Substitutions in a nanobody designed against an Mrr-like domain

The target is a bacterial protein, Restriction system protein Mrr-like N-terminal domain-containing protein.

Target sequence: MGLKAHQIAVENINIPGKSSNVDATKYLAMKKAMLEILSATRPGLTQKEILQQVKAHLPESVFPQGATSGWWAKTVQLDLEAKGVVKRETCKPLRWHKA

Starting nanobody, numbered sequentially rather than by an antibody scheme: QWQLVESGGGLVQAGGSLRLSCTASGFDFDDGHFGWYRQTAGNEREWVAFIDDGGGTDYADSVKGRFTISRDNAKNTVYLQMNSLKPEDTAVYYCAAGDIEDSDLSWGQGTPVTVSS

Modelled complex:
Amino acid sequence: MGLKAHQIAVENINIPGKSSNVDATKYLAMKKAMLEILSATRPGLTQKEILQQVKAHLPESVFPQGATSGWWAKTVQLDLEAKGVVKRETCKPLRWHKA
Amino acid sequence: QWQLVESGGGLVQAGGSLRLSCTASGFDFDDGHFGWYRQTAGNEREWVAFIDDGGGTDYADSVKGRFTISRDNAKNTVYLQMNSLKPEDTAVYYCAAGDIEDSDLSWGQGTPVTVSS
């Protein structure tokens, strides 16, 4: 028995070739919320805008009062970027949108 | 760029306790988000715990109720209190840090923990 049933492997665009296992319930809830707020329209949203906007899309039972949602947003965003689902634009501040 | 130094690892008997420390510098610690991960040989790193800039915490199911993450902003230090240790907790433990505005994550070099039966 190797892989736990409730884990997902996440990558980080900044650390190619490495992955980590995280809780699937929190990952999937954040991914759904993030993909609901992002569009393909460039240049996209800043990390601050993403964090602010995802909160309305997060289940309270998974993220009570938004606790730790900032870390999960960053975790999911870096993973989706590594997998080519989300892209960054190199403006100041940085912005992200769907691929 | 966060500079992270872990300490507090070592050898402990099952049922025992250890406290890991992660001292952070380089940016404003109060704005930082921190996590602990662990890794056994031949496996991917596994998430253990997160703490946000407001002190909100979250834990992997395998450690919930036994481990506590905390922070002391005056000392620029994040802690992982590990109680009721089991042999399966044996791993190298890594501290991770990131600012919400930062496009990057930073990692420490790790501190090894061995739990003997």

All structures and binding changes here are computed predictions, with no measurement to confirm them.

How does the binder's D52→E variant stack up against the starting design, our first baseline? Prediction: behind it. In CDR2, D52 rests against target T68 and hydrogen-bonds to its backbone. Glutamate keeps the charge but is one carbon longer, which may spoil that close fit, though the variant cannot be placed reliably enough to tell. D52 stays.

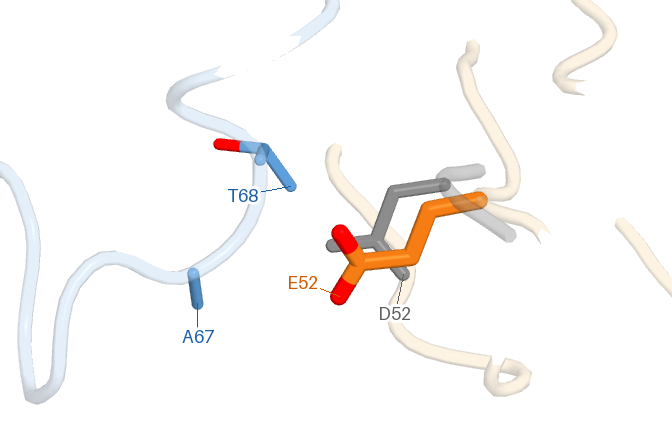
D52→E beside target A67 and T68, with the old side chain gray, the new one orange and target residues blue. In every panel, a dashed line is a polar contact in that particular model; some don't hold up in repeat predictions, and the text doesn't count them.

Does G35→Y strengthen the binder's hold on the target? Prediction: no, binding gets weaker. G35, in CDR1, only grazes target W71, and the tyrosine variant has no convincing bound arrangement. There is probably too little room for a ring here, so the glycine remains.

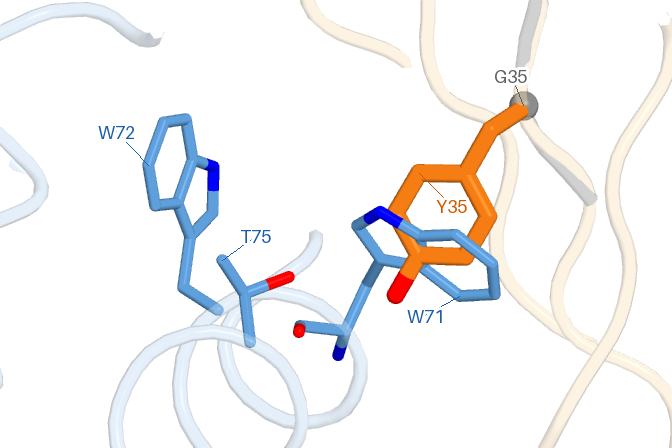
G35→Y, laid onto the earlier design's pose, with target W71, W72 and T75.

True or false: S103→D changes binding very little. Prediction: false; binding improves greatly. This CDR3 position keeps its backbone hydrogen bond to target N14, while the aspartate adds a salt bridge to target R88 and packing against L94. Elsewhere, binder F50 gains contact with target T68, and binder D102 loses a backbone bond to target Q47. The new charge pair is the likeliest source of the gain, and D103 joins the baseline.

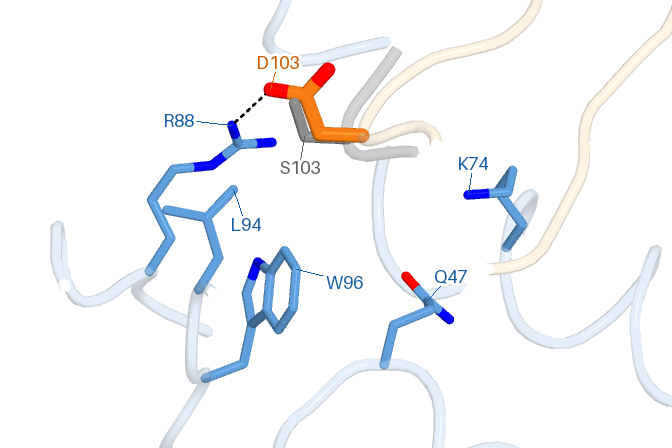
S103→D among target Q47, K74, R88, L94 and W96.

Is the binder improved by I100→V? Prediction: it appears not; binding worsens. Either side chain at this CDR3 position leans on target L51, so the contacts offer no clear explanation. Valine, one carbon smaller, may cover the leucine less fully. The baseline keeps I100.

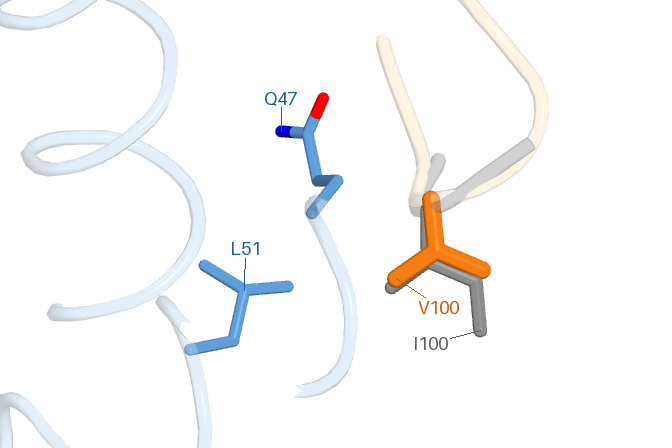
I100→V next to target Q47 and L51.

What is the effect of E101→D on binding? Prediction: very unfavourable. E101, in CDR3, forms a salt bridge with target K48 in the starting design but has no stable partner in the current baseline. Aspartate merely brushes target Q47. These contacts do not account for so large a drop, and E101 is retained.

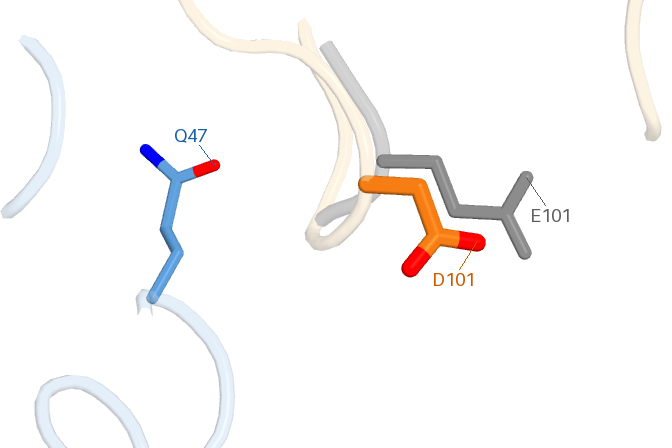
E101→D near target Q47.

A colleague thinks the D104→T variant binds more poorly than the baseline. Is that so? Prediction: yes, much more poorly. D104, in CDR3, hydrogen-bonds to target N12 and N14 and sits against N14, whereas threonine hardly reaches N14. Binder D103 also loses contact with target L94, and binder L105 with target K74. Losing the bonds to the asparagines seems to loosen this stretch of loop, and the substitution is dropped.

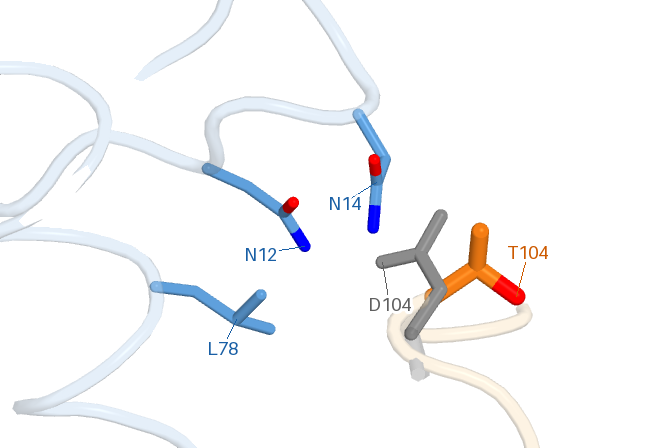
D104→T with target N12, N14 and L78.

Where does the L105→I variant stand relative to the baseline? Prediction: ahead of it. Both isomers nestle against target W71, K74 and L78, on the helix facing this end of CDR3. The partners are unchanged, so the reason is uncertain, but isoleucine branches closer to the backbone and may fit this surface more snugly. I105 is carried forward with D103.

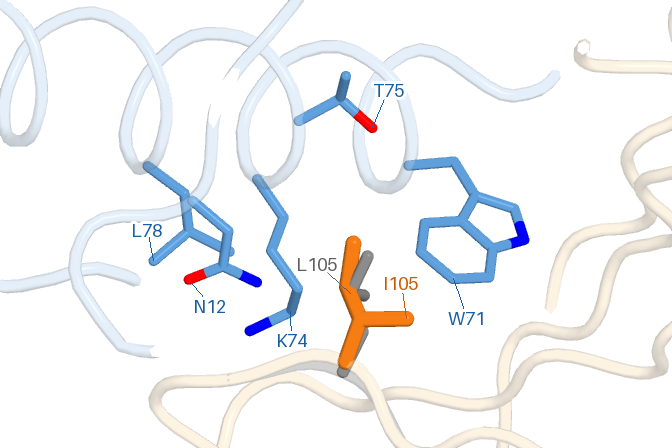
L105→I among target N12, W71, K74, T75 and L78.

Does F50→Y tighten the binder's grip? Prediction: no, binding becomes far weaker. The CDR2 ring still lies against target T68, W71 and W72, and its new hydroxyl bonds to target T75. However, binder E44 loses contact with target M1, and binder E46 and D58 lose hydrogen bonds to target Q7 and W72, respectively. Accommodating the hydroxyl may shift the binder, costing more than the new bond provides. F50 stays.

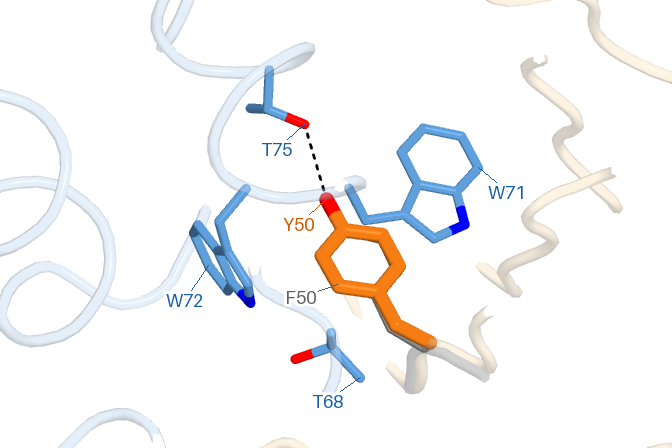
F50→Y with target T68, W71, W72 and T75.

True or false: G98→W makes little difference to binding. Prediction: false; binding improves. Glycine at this CDR3 position scarcely meets target W71, while tryptophan spreads across G70, W71 and K74. Binder I51 gains a backbone hydrogen bond to target W71 and binder I100 reaches target Q47, although binder D99 loses its backbone bond to target K74 and binder E44 leaves target M1. The broad ring plausibly fills vacant space against the helix. W98 enters the baseline.

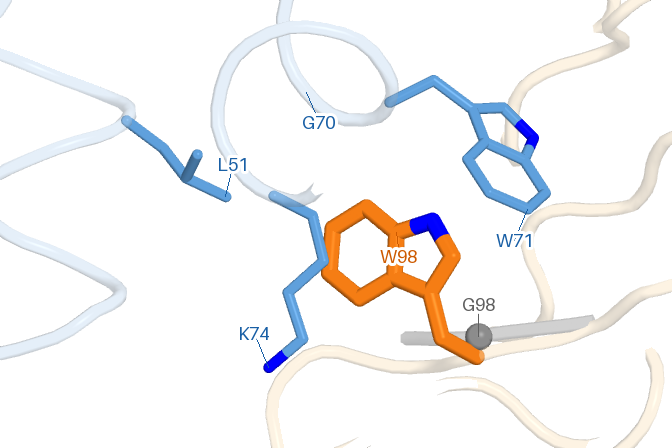
G98→W beside target L51, G70, W71 and K74.

Does H33→V make this a better binder? Prediction: apparently not; binding declines. Both residues contact target W71 from CDR1. Binder W98 picks up target Q47, and a backbone bond to target K74 passes from binder D102 to D103. None of this clearly explains the loss, though a short, branched side chain may cover W71 less well than a ring. H33 is kept.

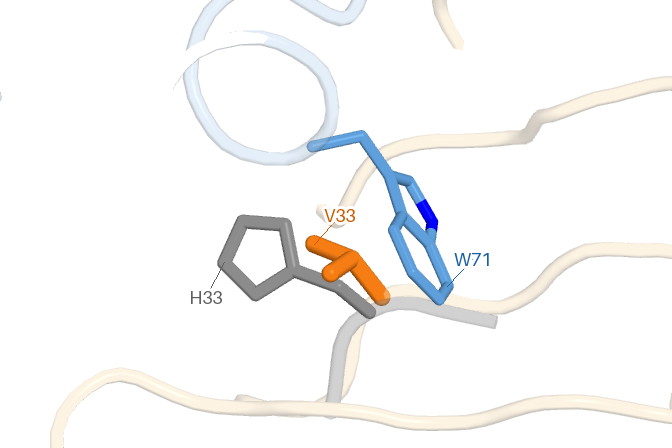
H33→V against target W71.

How does H33→M affect binding? Prediction: the effect is about neutral. Methionine maintains the contact with target W71 and extends to G70, while binder W98 again reaches target Q47. A long, flexible side chain seems able to stand in for histidine where valine falls short. The extra contacts bring no clear benefit, so H33 remains.

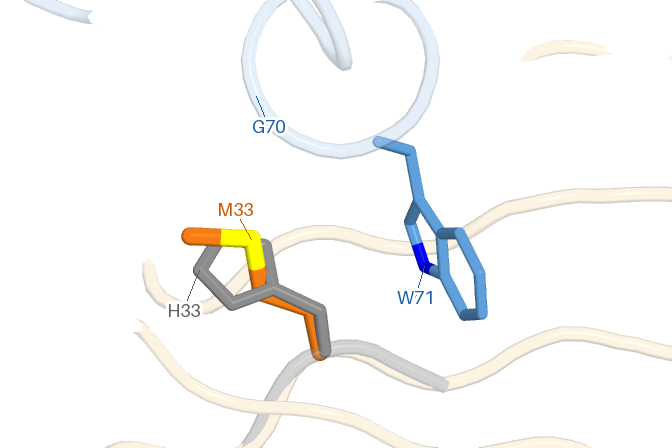
H33→M with target G70 and W71.

Would a colleague be right to expect weaker binding from D104→T on the present baseline? Prediction: no, binding is comparable. This time threonine preserves the hydrogen bonds to target N12 and N14 and the packing against N14. The binder has acquired I105 and W98 since the earlier attempt, and they may steady the loop, though neither can be credited alone. Across both variants, the bonds appear to matter more than the charge. D104 stays.

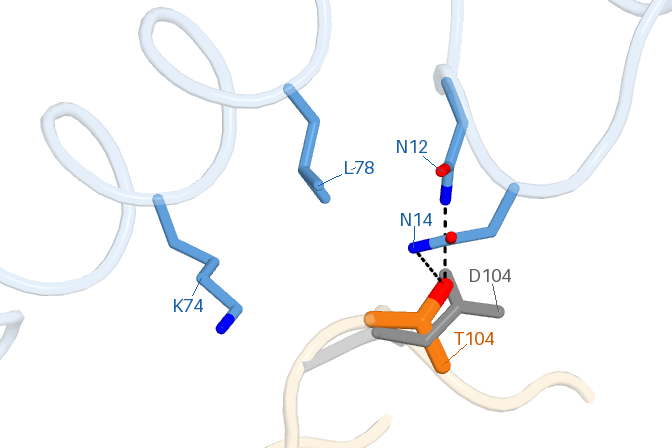
D104→T with target N12, N14, K74 and L78.

How does the W98→K variant compare with the baseline? Prediction: far behind it. Tryptophan covers target G70, W71 and K74, but with lysine no dependable complex emerges. Removing the ring and placing a positive charge near target K74 could both contribute. The baseline holds on to W98.

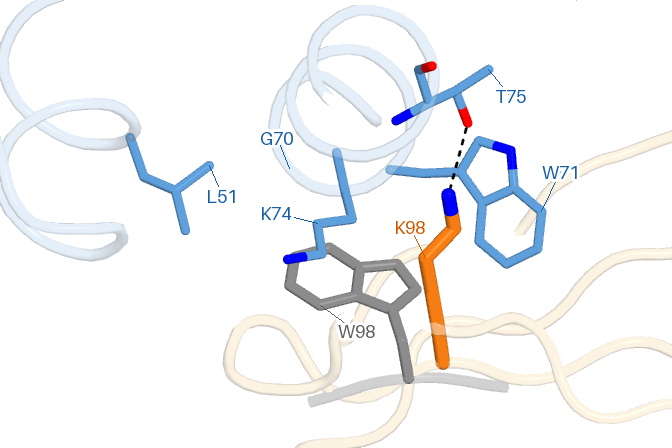
W98→K among target L51, G70, W71, K74 and T75.

Does T57→N help the binder hold the target? Prediction: no, binding stays roughly where it was. Either residue at this CDR2 position only skims target A67 and T68, suggesting that little depends on it. Neighbouring binder D58 loses its hydrogen bond to target W72 at no evident cost. T57 is left in place.

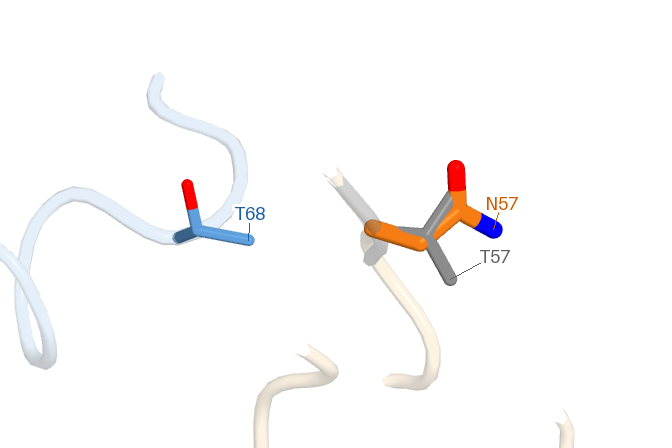
T57→N near target T68.

True or false: T57→H leaves binding much the same. Prediction: true. Histidine, like threonine, stays at the fringe of target A67 and T68. Binder D58 gives up its packing against target T68 and its bond to W72, so those contacts look dispensable here. The baseline is unchanged.

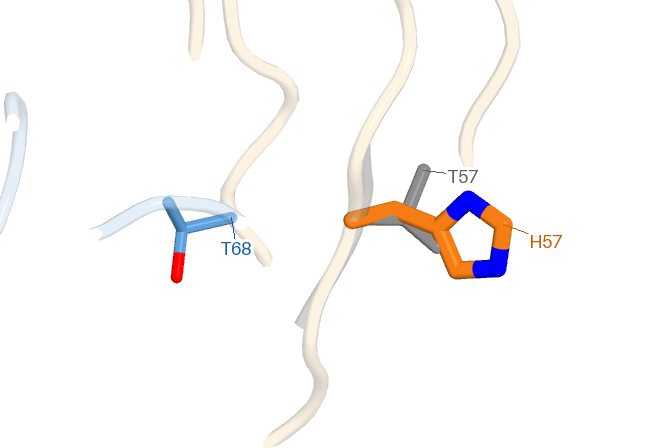
T57→H near target T68.

Is G56→R an improvement? Prediction: it appears not; little changes. Glycine in this part of CDR2 makes only glancing contact with target A67 and T68. Arginine lies against A67 and hydrogen-bonds to the backbone of target Q65, but the cost of ordering a long side chain may cancel the benefit. G56 stays.

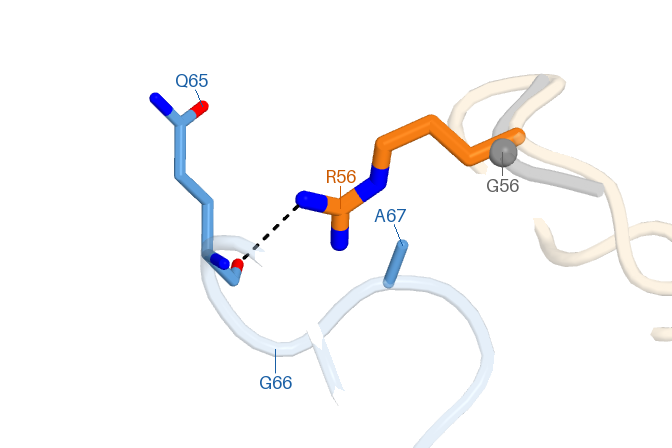
G56→R beside target Q65, G66 and A67.

The best design overall combines S103→D, L105→I and G98→W, all in CDR3. It is predicted to bind far better than the starting nanobody, with a confidently modelled interface.

Final sequence: QWQLVESGGGLVQAGGSLRLSCTASGFDFDDGHFGWYRQTAGNEREWVAFIDDGGGTDYADSVKGRFTISRDNAKNTVYLQMNSLKPEDTAVYYCAAWDIEDDDISWGQGTPVTVSS

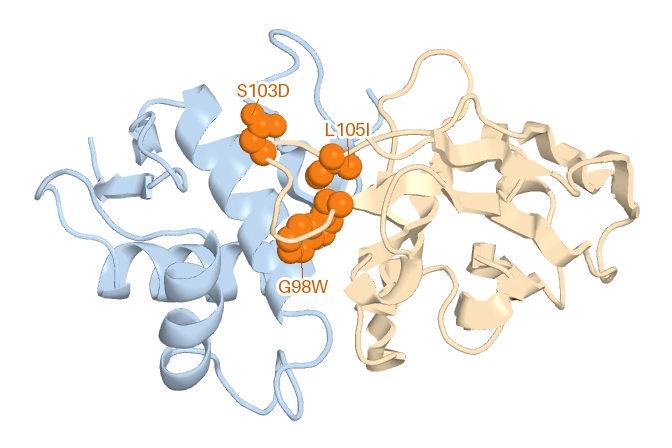
The whole final complex, with the target pale blue, the binder pale orange and side chains that differ from the start as orange spheres.

The predictions favour a binder that surrounds target W71 and its helix with well-fitted, largely nonpolar side chains: tryptophan at 98, isoleucine at 105, phenylalanine at 50, and histidine or methionine at 33. Polar contacts complete the CDR3 site, with aspartate at 103 pairing with target R88 and a side chain at 104 that hydrogen-bonds to target N12 and N14, which aspartate does more dependably than threonine.

The framework also takes part in the modelled interface, although no variant tests these contacts. Binder R45 and W47 make backbone hydrogen bonds with target strand residue N21, and binder E46 forms a salt bridge with target K4.

On the binder, the predictions argue against tyrosine at 35 or 50, lysine at 98 and valine at 33. They also disfavour the seemingly mild D52→E, I100→V and E101→D, each a difference of a single carbon. Positions 56 and 57, at the rim, tolerate the substitutions tried but show no predicted gain from them.